# Mutations in an antibody Fv modelled against an mRNA interferase

The starting design is an antibody Fv that lies against an mRNA interferase from Chloroflexota, with its heavy-chain CDR3 running along one of the target's strands. All structures and binding effects described here are computed, not measured.

Target: MARAPLRGEVWTVDLSPTRGDEQDLIRPAVVISSDSFNRSAAGLVMVLPVTRTRREIPFHVEVRPPEGGLRSTSYVLCDQIRTVAKERLGARRGEIAAMTMNRVAERLRVLLEL

Starting design: VH: QVQLVQSGAEVKKPGSSVKVSCKASGGTIRDSKISWVRQAPGQGLEWMGWIVSTLDYTNYAQKFQGRVIITADESSNTAYMELNSLKSEDTAVYYCAKEEIYPSDDYVILLNTGMDIWGQGTMVTVSS VL: DIVLTQTPLSLPVSLGDQASISCRSSQSLLRSDGNNYLHWYLQKPGQSPKLLIYKASNRASGVPDRFSGSGSGTDFTLKISRVEAEDLGVYFCSQTYDHMKITFGAGTKLELK

Backbone model:
């Protein structure tokens, strides 16, 4: 990886092995960890998976193409935080808008009582 | 029935680059994880990396990180492996091989069932 | 990296013999789905490798039933019940438990006495 991923960026991520899942999965995800954490010697990044499946859950934030380099209307799964090694990040697809990231942050504050 | 046909043998000088092609027929590379594996004369098999073209996701063995570029072109149904800064130790037969995946537009499930179809191999000789 | 150790490195046989090849992994290849992510390949002289057995015990399409795979965790065995001339070559085990760092055993050469 030529440079550390930045908060708000959408990357393809290898989420293998996934919790409760018996198969390895690669999908888009939004980086939510701070830029300083992403550069740190920990070698880790915190991400939220992105799905096309609409579930009408208040903690799923809608993102419409072309935002984040996404091809279809998609949903950021704020209730499914994953911490992954940086090596699991593949192609950078883009970044989500600041307003969208603010909505993601609000959902995370509620979920985590911050 | 998928087949993988690779480009022909190459003779290269140290310090140069080689780009080997791997064309699929009877199926699409979209349904596959394409790995590159090399075999030096009289030696075993060495994995170099793989690509899932659906998400433009590549994974490289650490030994080759920075020297290898694996790409795919879905329109021509062809995967490529480029190895830069060639050394005499890079003399080997280079294979492409496919493994099944379950693709969709925005995710891929890796089945991890092994490499079931192999190309015929491409001999790359690096000599001065 | 997951190291795969094959024994023996060379296995001389007569046609019709039973052959048995071992592959030992430096860590367990068993995942929570109950599968072992260990595969066997045969490379005949002058040819590309061919998949024989996937996930420890499943024969790939077109592979004769004289080939069988067994084992779990760290210890795996490939057996050939009656060796035929077309079975001669080098057998490799490989793991995809760590799909990010695929590795191979050093190979076992099956050859005539």
């Amino acid at each position: 990886m030529a440079r550390a991923p930045l908060r708000g960026e959408v990357w393809t991520v290898d989420l293998s092995p996934t919790r409760g899942d018996e198969q390895d999965l690669i999908r888009p995800a939004v980086v939510i960890s701070s830029d300083s954490f992403n550069r740190s010697a920990a070698g880790l990044v915190m991400v939220l998976p992105v799905t096309r499946t609409r579930r009408e859950i208040p903690f799923h934030v809608e993102v419409r193409p072309p935002e984040g380099g996404l091809r279809s209307t998609s949903y950021v799964l704020c209730d499914q935080i994953r911490t992954v090694a940086k090596e699991r990040l593949g192609a950078r697809r883009g970044e989500i808008a600041a307003m969208t990231m603010n909505r993601v942050a609000e959902r995370l504050r509620v979920l985590l009582e911050l | 029935q998928v087949q993988l046909v690779q480009s022909g043998a190459e003779v290269k000088k140290p310090g140069s680059s080689v780009k080997v092609s791997c064309k699929a027929s009877g199926g699409t590379i979209r349904d596959s994880k394409i790995s590159w594996v090399r075999q030096a004369p009289g030696q075993g098999l060495e994995w170099m990396g793989w690509i899932v073209s659906t998400l433009d996701y590549t994974n490289y063995a650490q030994k080759f990180q920075g020297r290898v570029i694996i790409t795919a072109d879905e329109s021509s149904n062809t995967a490529y492996m480029e190895l830069n800064s060639l050394k005499s130790e890079d003399t080997a037969v280079y294979y492409c091989a496919k493994e099944e995946i379950y693709p969709s537009d925005d995710y891929v499930i890796l089945l991890n069932t092994g490499m079931d179809i192999w190309g015929q191999g491409t001999m790359v000789t690096v000599s001065s | 990296d997951i190291v795969l150790t094959q024994t023996p490195l060379s296995l001389p046989v007569s046609l019709g013999d039973q052959a048995s090849i071992s592959c030992r992994s430096s860590q367990s290849l068993l995942r929570s789905d109950g599968n072992n992510y260990l595969h066997w390949y045969l490379q005949k002289p002058g040819q590309s490798p061919k998949l024989l057995i996937y996930k420890a015990s499943n024969r790939a399409s077109g592979v004769p039933d004289r080939f069988s795979g067994s084992g779990s965790g760290t210890d795996f065995t490939l057996k050939i019940s009656r060796v035929e001339a077309e079975d001669l070559g080098v057998y490799f085990c490989s793991q995809t438990y760590d799909h990010m760092k695929i590795t191979f055993g050093a190979g076992t050469k099956l050859e005539l006495k």

Binder residues carry H: or L: for the heavy or light chain, and target residues have no prefix. Numbering is sequential along each chain.

H:Val108 and H:Leu110 make backbone hydrogen bonds to Ile26 and Asp24. H:Trp50, H:Leu55, H:Tyr57 and H:Leu110 gather around Ile26, while H:Asn112, L:Arg31 and L:His99 engage Asp24. This design is the initial baseline.

## Glutamate in place of H:Asp105

The predicted binding outcome, relative to the baseline, is a wash. Both acids only graze Arg52 and Arg71, so the extra methylene apparently reaches nothing useful. The baseline is unchanged.

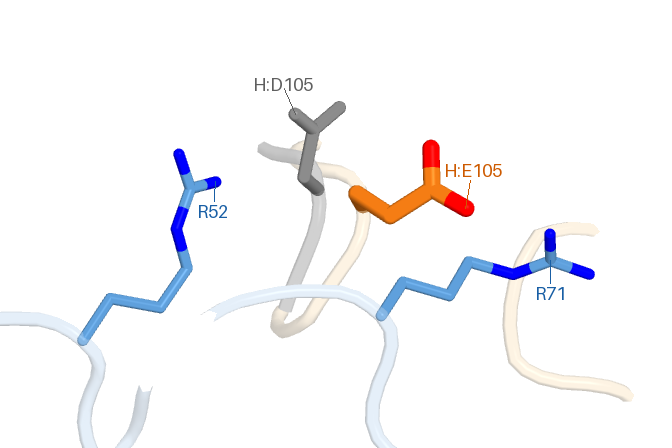
Glutamate in place of H:Asp105 near Arg52 and Arg71, with the old side chain gray, the new one orange and target residues blue. These views use one predicted model apiece and draw its polar contacts as dashes; the text counts only contacts that most of the models share.

## Valine in place of H:Tyr57, tryptophan in place of H:Asp106 and threonine in place of H:Ile109

This mutant is expected to lose much of its affinity and is set aside. It has no reliable pose. In the baseline, H:Tyr57 covers Thr12, Asp14, Ile26, Arg88 and Gly90, H:Asp106 meets Arg52, and H:Ile109 meets Gln23. Valine could hardly span the tyrosine's patch, but the mutations cannot be judged separately here.

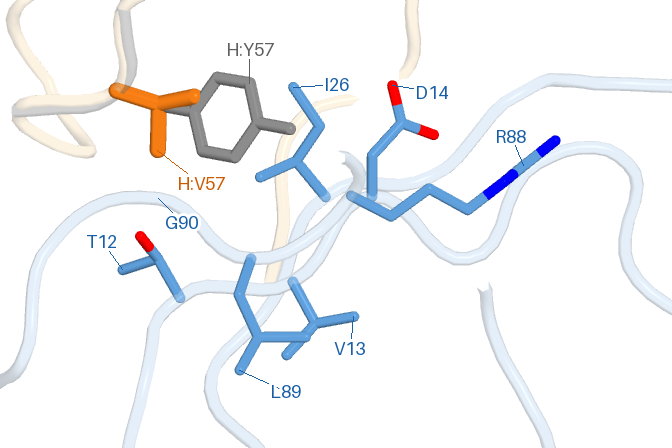
Valine in place of H:Tyr57, overlaid on the baseline pose near Thr12, Asp14, Ile26 and Arg88.

## Leucine in place of H:Asp56, phenylalanine in place of H:Tyr107 and arginine in place of H:Val108

These mutations presumably make the binder far inferior to the baseline, which stands. The mutant cannot be placed with confidence. H:Asp56 originally just brushes Ala91, whereas H:Tyr107 lies against Leu25 and Arg27 and H:Val108 pairs with the Ile26 backbone. An arginine near Arg27 might be repelled, though no single cause is established.

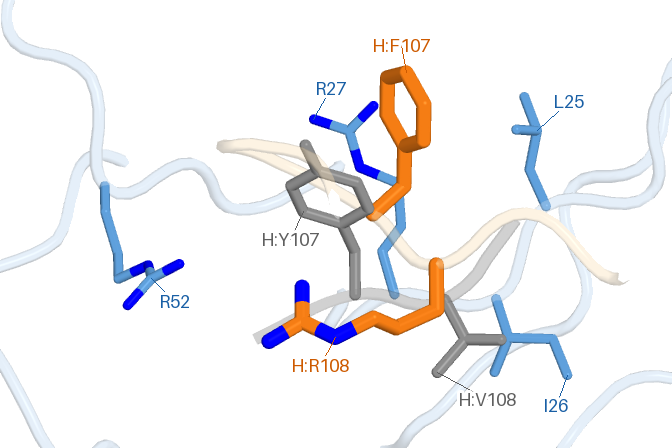
Phenylalanine in place of H:Tyr107 and arginine in place of H:Val108, near Leu25, Ile26, Arg27 and Arg52.

## Phenylalanine in place of H:Tyr57, leucine in place of H:Tyr107 and phenylalanine in place of H:Leu110

The prediction is a loss of affinity, and the mutant is dropped. Its pose is uncertain. The mutations remove both tyrosine hydroxyls and the ring beside Leu25 and Arg27, and enlarge the residue against Asp24 and Ile26. Any of these could matter.

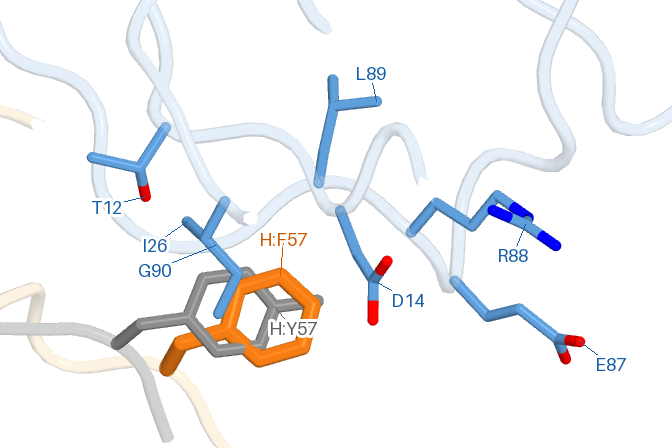
Phenylalanine in place of H:Tyr57, near Thr12, Asp14, Ile26 and Arg88.

## Threonine in place of H:Ile109

The computed outcome is a large gain, and this mutant becomes the baseline. Threonine rests against Gln23 as isoleucine does, and a smaller, polar side chain may better suit that polar loop residue. The contacts change further along CDR3: H:Asp106 leaves Arg52 for Leu70 and the Arg71 backbone, and H:Asp105 hydrogen-bonds to Ser72. An unfavorable approach of L:Asp33 to Glu22 also disappears. The benefit may therefore come from reseating the loop. Threonine alone evidently does not explain the loss in the earlier triple mutant containing it.

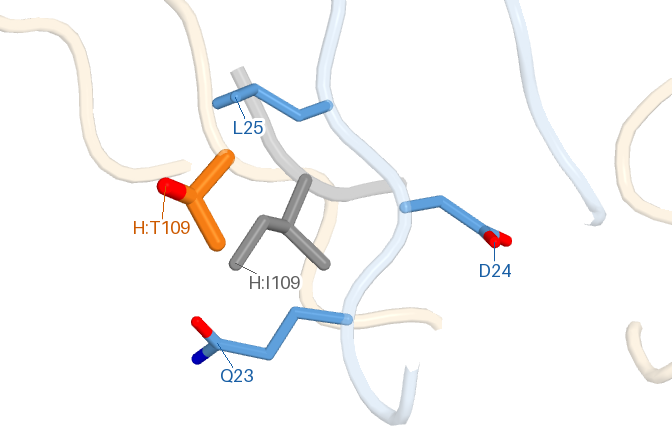
Threonine in place of H:Ile109, beside Gln23, Asp24 and Leu25.

## Glutamate in place of H:Ser104, tyrosine in place of H:Asp105 and arginine in place of L:Met100

This mutant is expected to gain affinity, and all three mutations are carried forward. H:Glu104 forms a salt bridge with Arg52, which serine only hydrogen-bonds. H:Tyr105 leans on Arg71, giving up the aspartate's bonds to Arg52, Arg71 and Ser72. L:Arg100 keeps methionine's contact with Arg88, now a like-charge approach, and adds a salt bridge to Asp14 and a hydrogen bond to the Glu87 backbone. Better charge pairing is a plausible explanation, but no mutation can be credited individually.

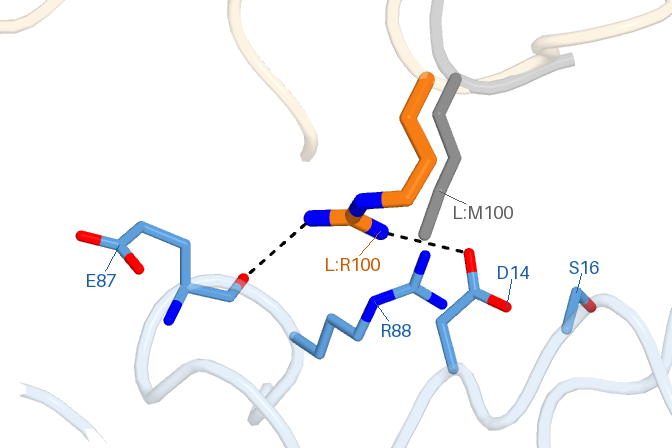
Arginine in place of L:Met100, near Asp14, Ser16, Glu87 and Arg88.

## Asparagine in place of H:Trp50

Asparagine presumably makes the binder far inferior to the baseline, so tryptophan stays. The indole presses against Ile26, while the short amide finds no lasting contact. H:Tyr57 trades its hydrogen bond to the Arg88 backbone for one to Asp14, and L:Arg100 loses its salt bridge. A new backbone bond from H:Leu55 to Ala91 does not compensate. Tryptophan probably both buries Ile26 and holds neighboring side chains in position.

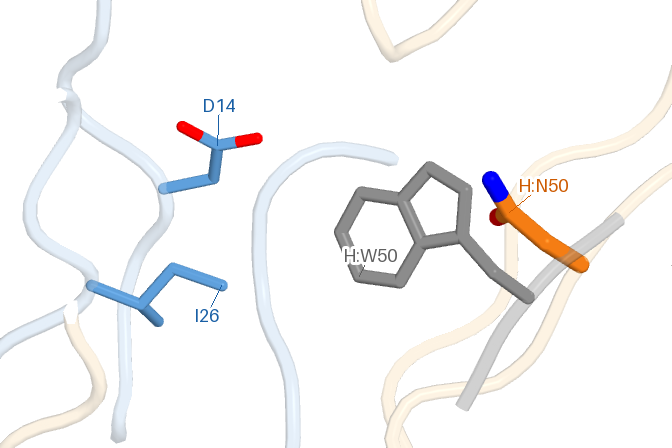
Asparagine in place of H:Trp50, near Asp14 and Ile26.

## Tryptophan in place of H:Leu55

The prediction is a large loss of affinity, and leucine is retained. Tryptophan keeps the contacts with Thr12 and Ile26 and extends to Pro28. However, H:Asp106 shifts from Pro28 to Thr51 and loses its bond to the Arg71 backbone, and the H:Glu104 salt bridge to Arg52 breaks. The larger ring seems to crowd CDR3 out of position.

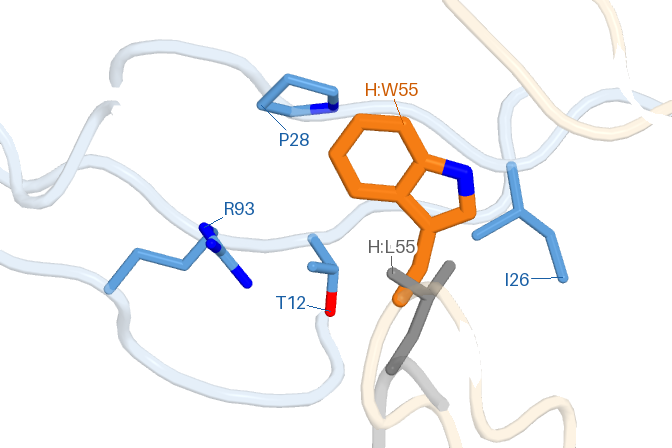
Tryptophan in place of H:Leu55, near Thr12, Ile26, Pro28 and Arg93.

## Glycine in place of H:Tyr107, threonine in place of H:Asn112 and phenylalanine in place of L:Tyr37

Compared with the baseline, the modelled outcome is a loss, and none of these mutations is kept. In the baseline, H:Tyr107 sits among Leu25, Arg27, Pro28, Val50, Thr51 and Arg52, hydrogen-bonding to the Val50 and Arg52 backbones. Glycine only skims Ile26 and Arg27. Asp24 loses its hydrogen bonds from H:Asn112 and L:His99, and H:Glu104 switches from Arg52 to Arg27. Neither residue at L:37 steadily touches the target. The vacated tyrosine site and the weaker hold on Asp24 are both plausible causes.

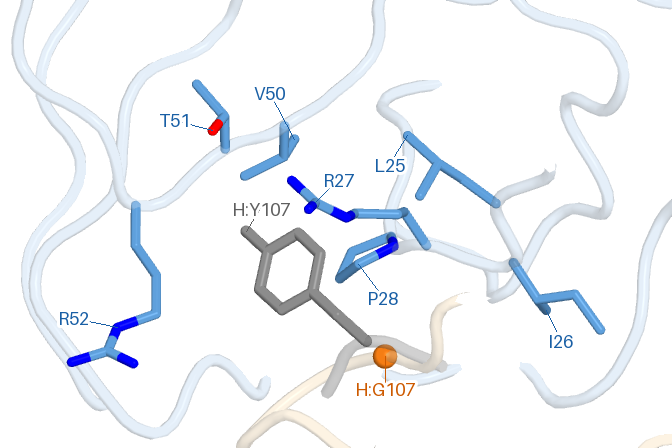
Glycine in place of H:Tyr107, near Leu25, Arg27, Pro28, Val50, Thr51 and Arg52.

## Phenylalanine in place of H:Tyr57

This mutant is expected to lose affinity and is not adopted. The ring still covers Asp14, Ile26, Arg88 and Gly90, and also touches Thr12 and Val13. The hydrogen bond to the Arg88 backbone is gone, as is the one from L:Arg100 to the Glu87 backbone. Since only the hydroxyl is removed, it probably helps anchor the binder to this short helix.

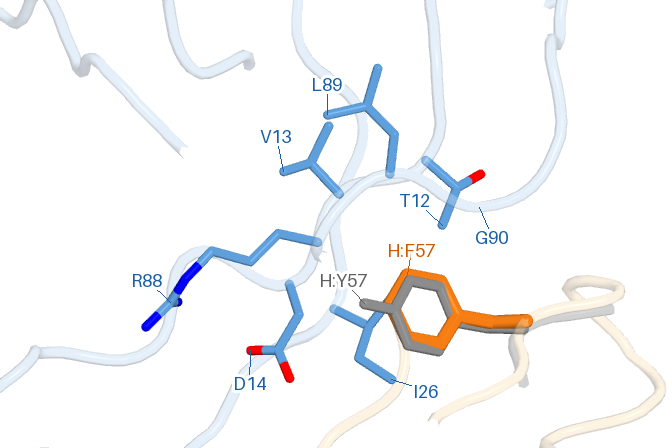
Phenylalanine in place of H:Tyr57, near Thr12, Val13, Asp14, Ile26, Arg88 and Gly90.

## Glycine in place of H:Tyr105

Glycine presumably makes the binder superior to the baseline, and this mutant takes its place. Tyrosine's contact with Arg71 disappears and nothing replaces it, so the contacts do not explain the gain. Glycine may let the loop turn with less strain between H:Glu104 and H:Asp106. The tyrosine was apparently unnecessary for the earlier improvement.

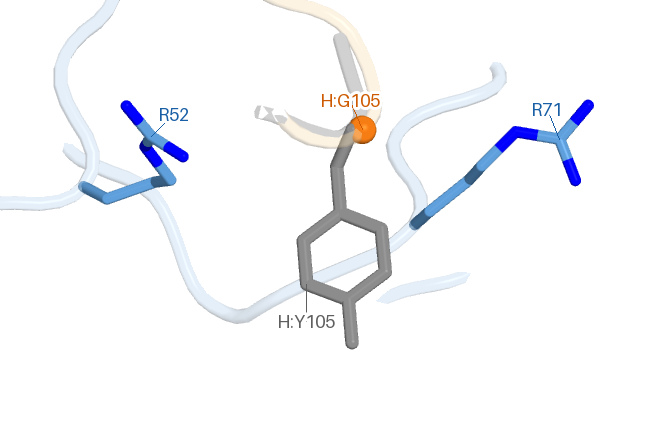
Glycine in place of H:Tyr105, near Arg52 and Arg71.

## Isoleucine in place of H:Val108

The prediction is a loss of affinity, so valine remains. Both residues make the same backbone hydrogen bond to Ile26, leaving the result unexplained by contacts. There may be little room for the extra carbon.

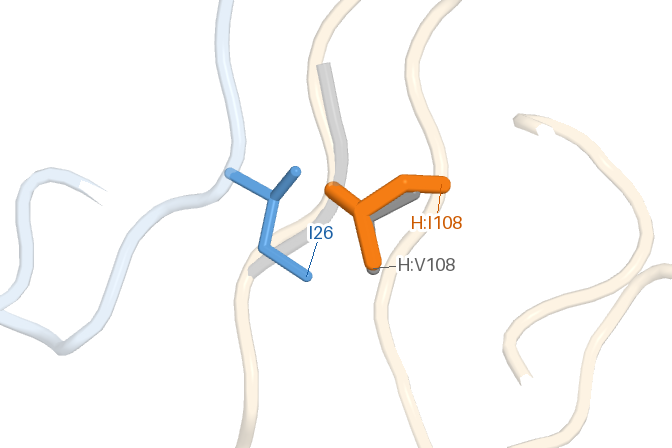
Isoleucine in place of H:Val108, beside Ile26.

## Histidine in place of H:Leu110

The computed outcome against the baseline is a loss, and leucine is kept. Histidine preserves the backbone bond to Asp24 and the contacts with Asp24 and Ile26, and adds a hydrogen bond to Asp14. Yet L:His99 loses its bond to Asp24, and L:Arg100 loses its bond to the Glu87 backbone. A polar ring may suit Ile26 less well than leucine does, while also disturbing the light chain's contacts.

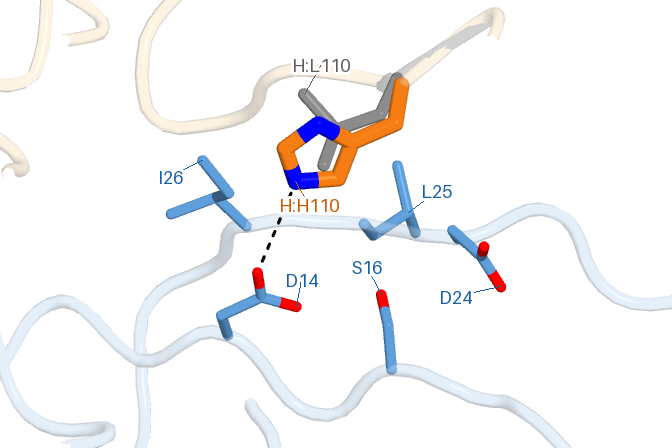
Histidine in place of H:Leu110, near Asp14, Asp24 and Ile26.

## Valine in place of H:Glu104, tryptophan in place of H:Asp106 and histidine in place of H:Leu110

This mutant is expected to lose affinity sharply, and the baseline stands. No dependable pose emerges. In the baseline, H:Glu104 pairs with Arg52, and H:Asp106 with Arg71 and Arg93. Histidine is already unfavorable alone, and replacing both acids with hydrophobic residues probably deepens the loss, although their separate effects are unknown.

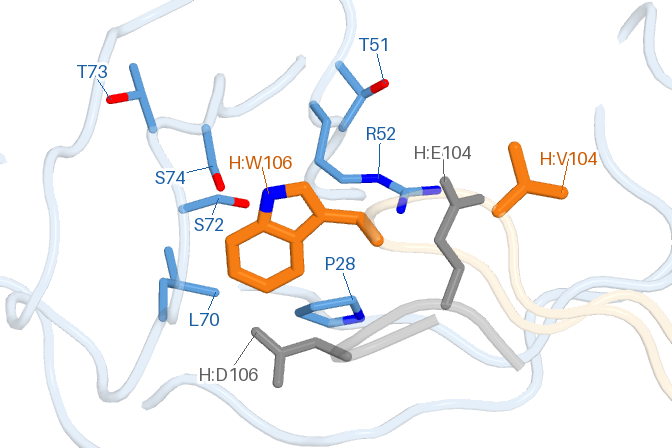
Tryptophan in place of H:Asp106 and valine in place of H:Glu104, overlaid on the baseline pose near Pro28, Thr51, Arg52 and Leu70.

## The resulting design

The best design overall carries H:Glu104, H:Gly105, H:Thr109 and L:Arg100. Its interface is modelled with confidence, and it is predicted to bind far better than the starting design.

Final design: VH: QVQLVQSGAEVKKPGSSVKVSCKASGGTIRDSKISWVRQAPGQGLEWMGWIVSTLDYTNYAQKFQGRVIITADESSNTAYMELNSLKSEDTAVYYCAKEEIYPEGDYVTLLNTGMDIWGQGTMVTVSS VL: DIVLTQTPLSLPVSLGDQASISCRSSQSLLRSDGNNYLHWYLQKPGQSPKLLIYKASNRASGVPDRFSGSGSGTDFTLKISRVEAEDLGVYFCSQTYDHRKITFGAGTKLELK

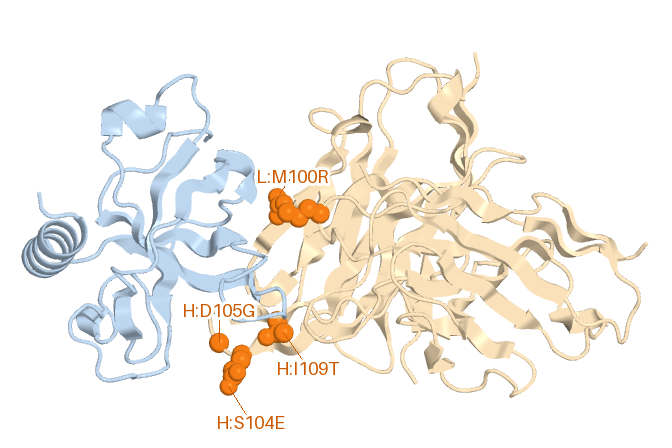
The whole final complex, with the target pale blue, the binder pale orange and side chains that differ from the start as orange spheres.

## What the target wants from a binder

The predictions favor a closely fitted hydrophobic collar around Ile26, with a large aromatic at H:Trp50, leucines at H:55 and H:110, and H:Tyr57 offering its hydroxyl to the Arg88 backbone. In CDR3, they favor compact H:Val108 paired with the target strand, polar H:Thr109 beside Gln23, and glycine over tyrosine at H:105.

Support for the remaining positions comes from contacts and combined mutations. H:Tyr107 fills the site between Leu25 and Arg52, and the acids H:Glu104 and H:Asp106 face Arg52, Arg71 and Arg93. L:Arg100 answers Asp14, while L:Arg31, L:His99 and H:Asn112 supply charge and hydrogen bonds to Asp24.

The predictions argue against shrinking H:Trp50, enlarging H:Leu55 or H:Val108, removing the H:Tyr57 hydroxyl and placing histidine at H:110. On this surface, a new contact tends not to pay when it displaces established hydrogen bonds or salt bridges.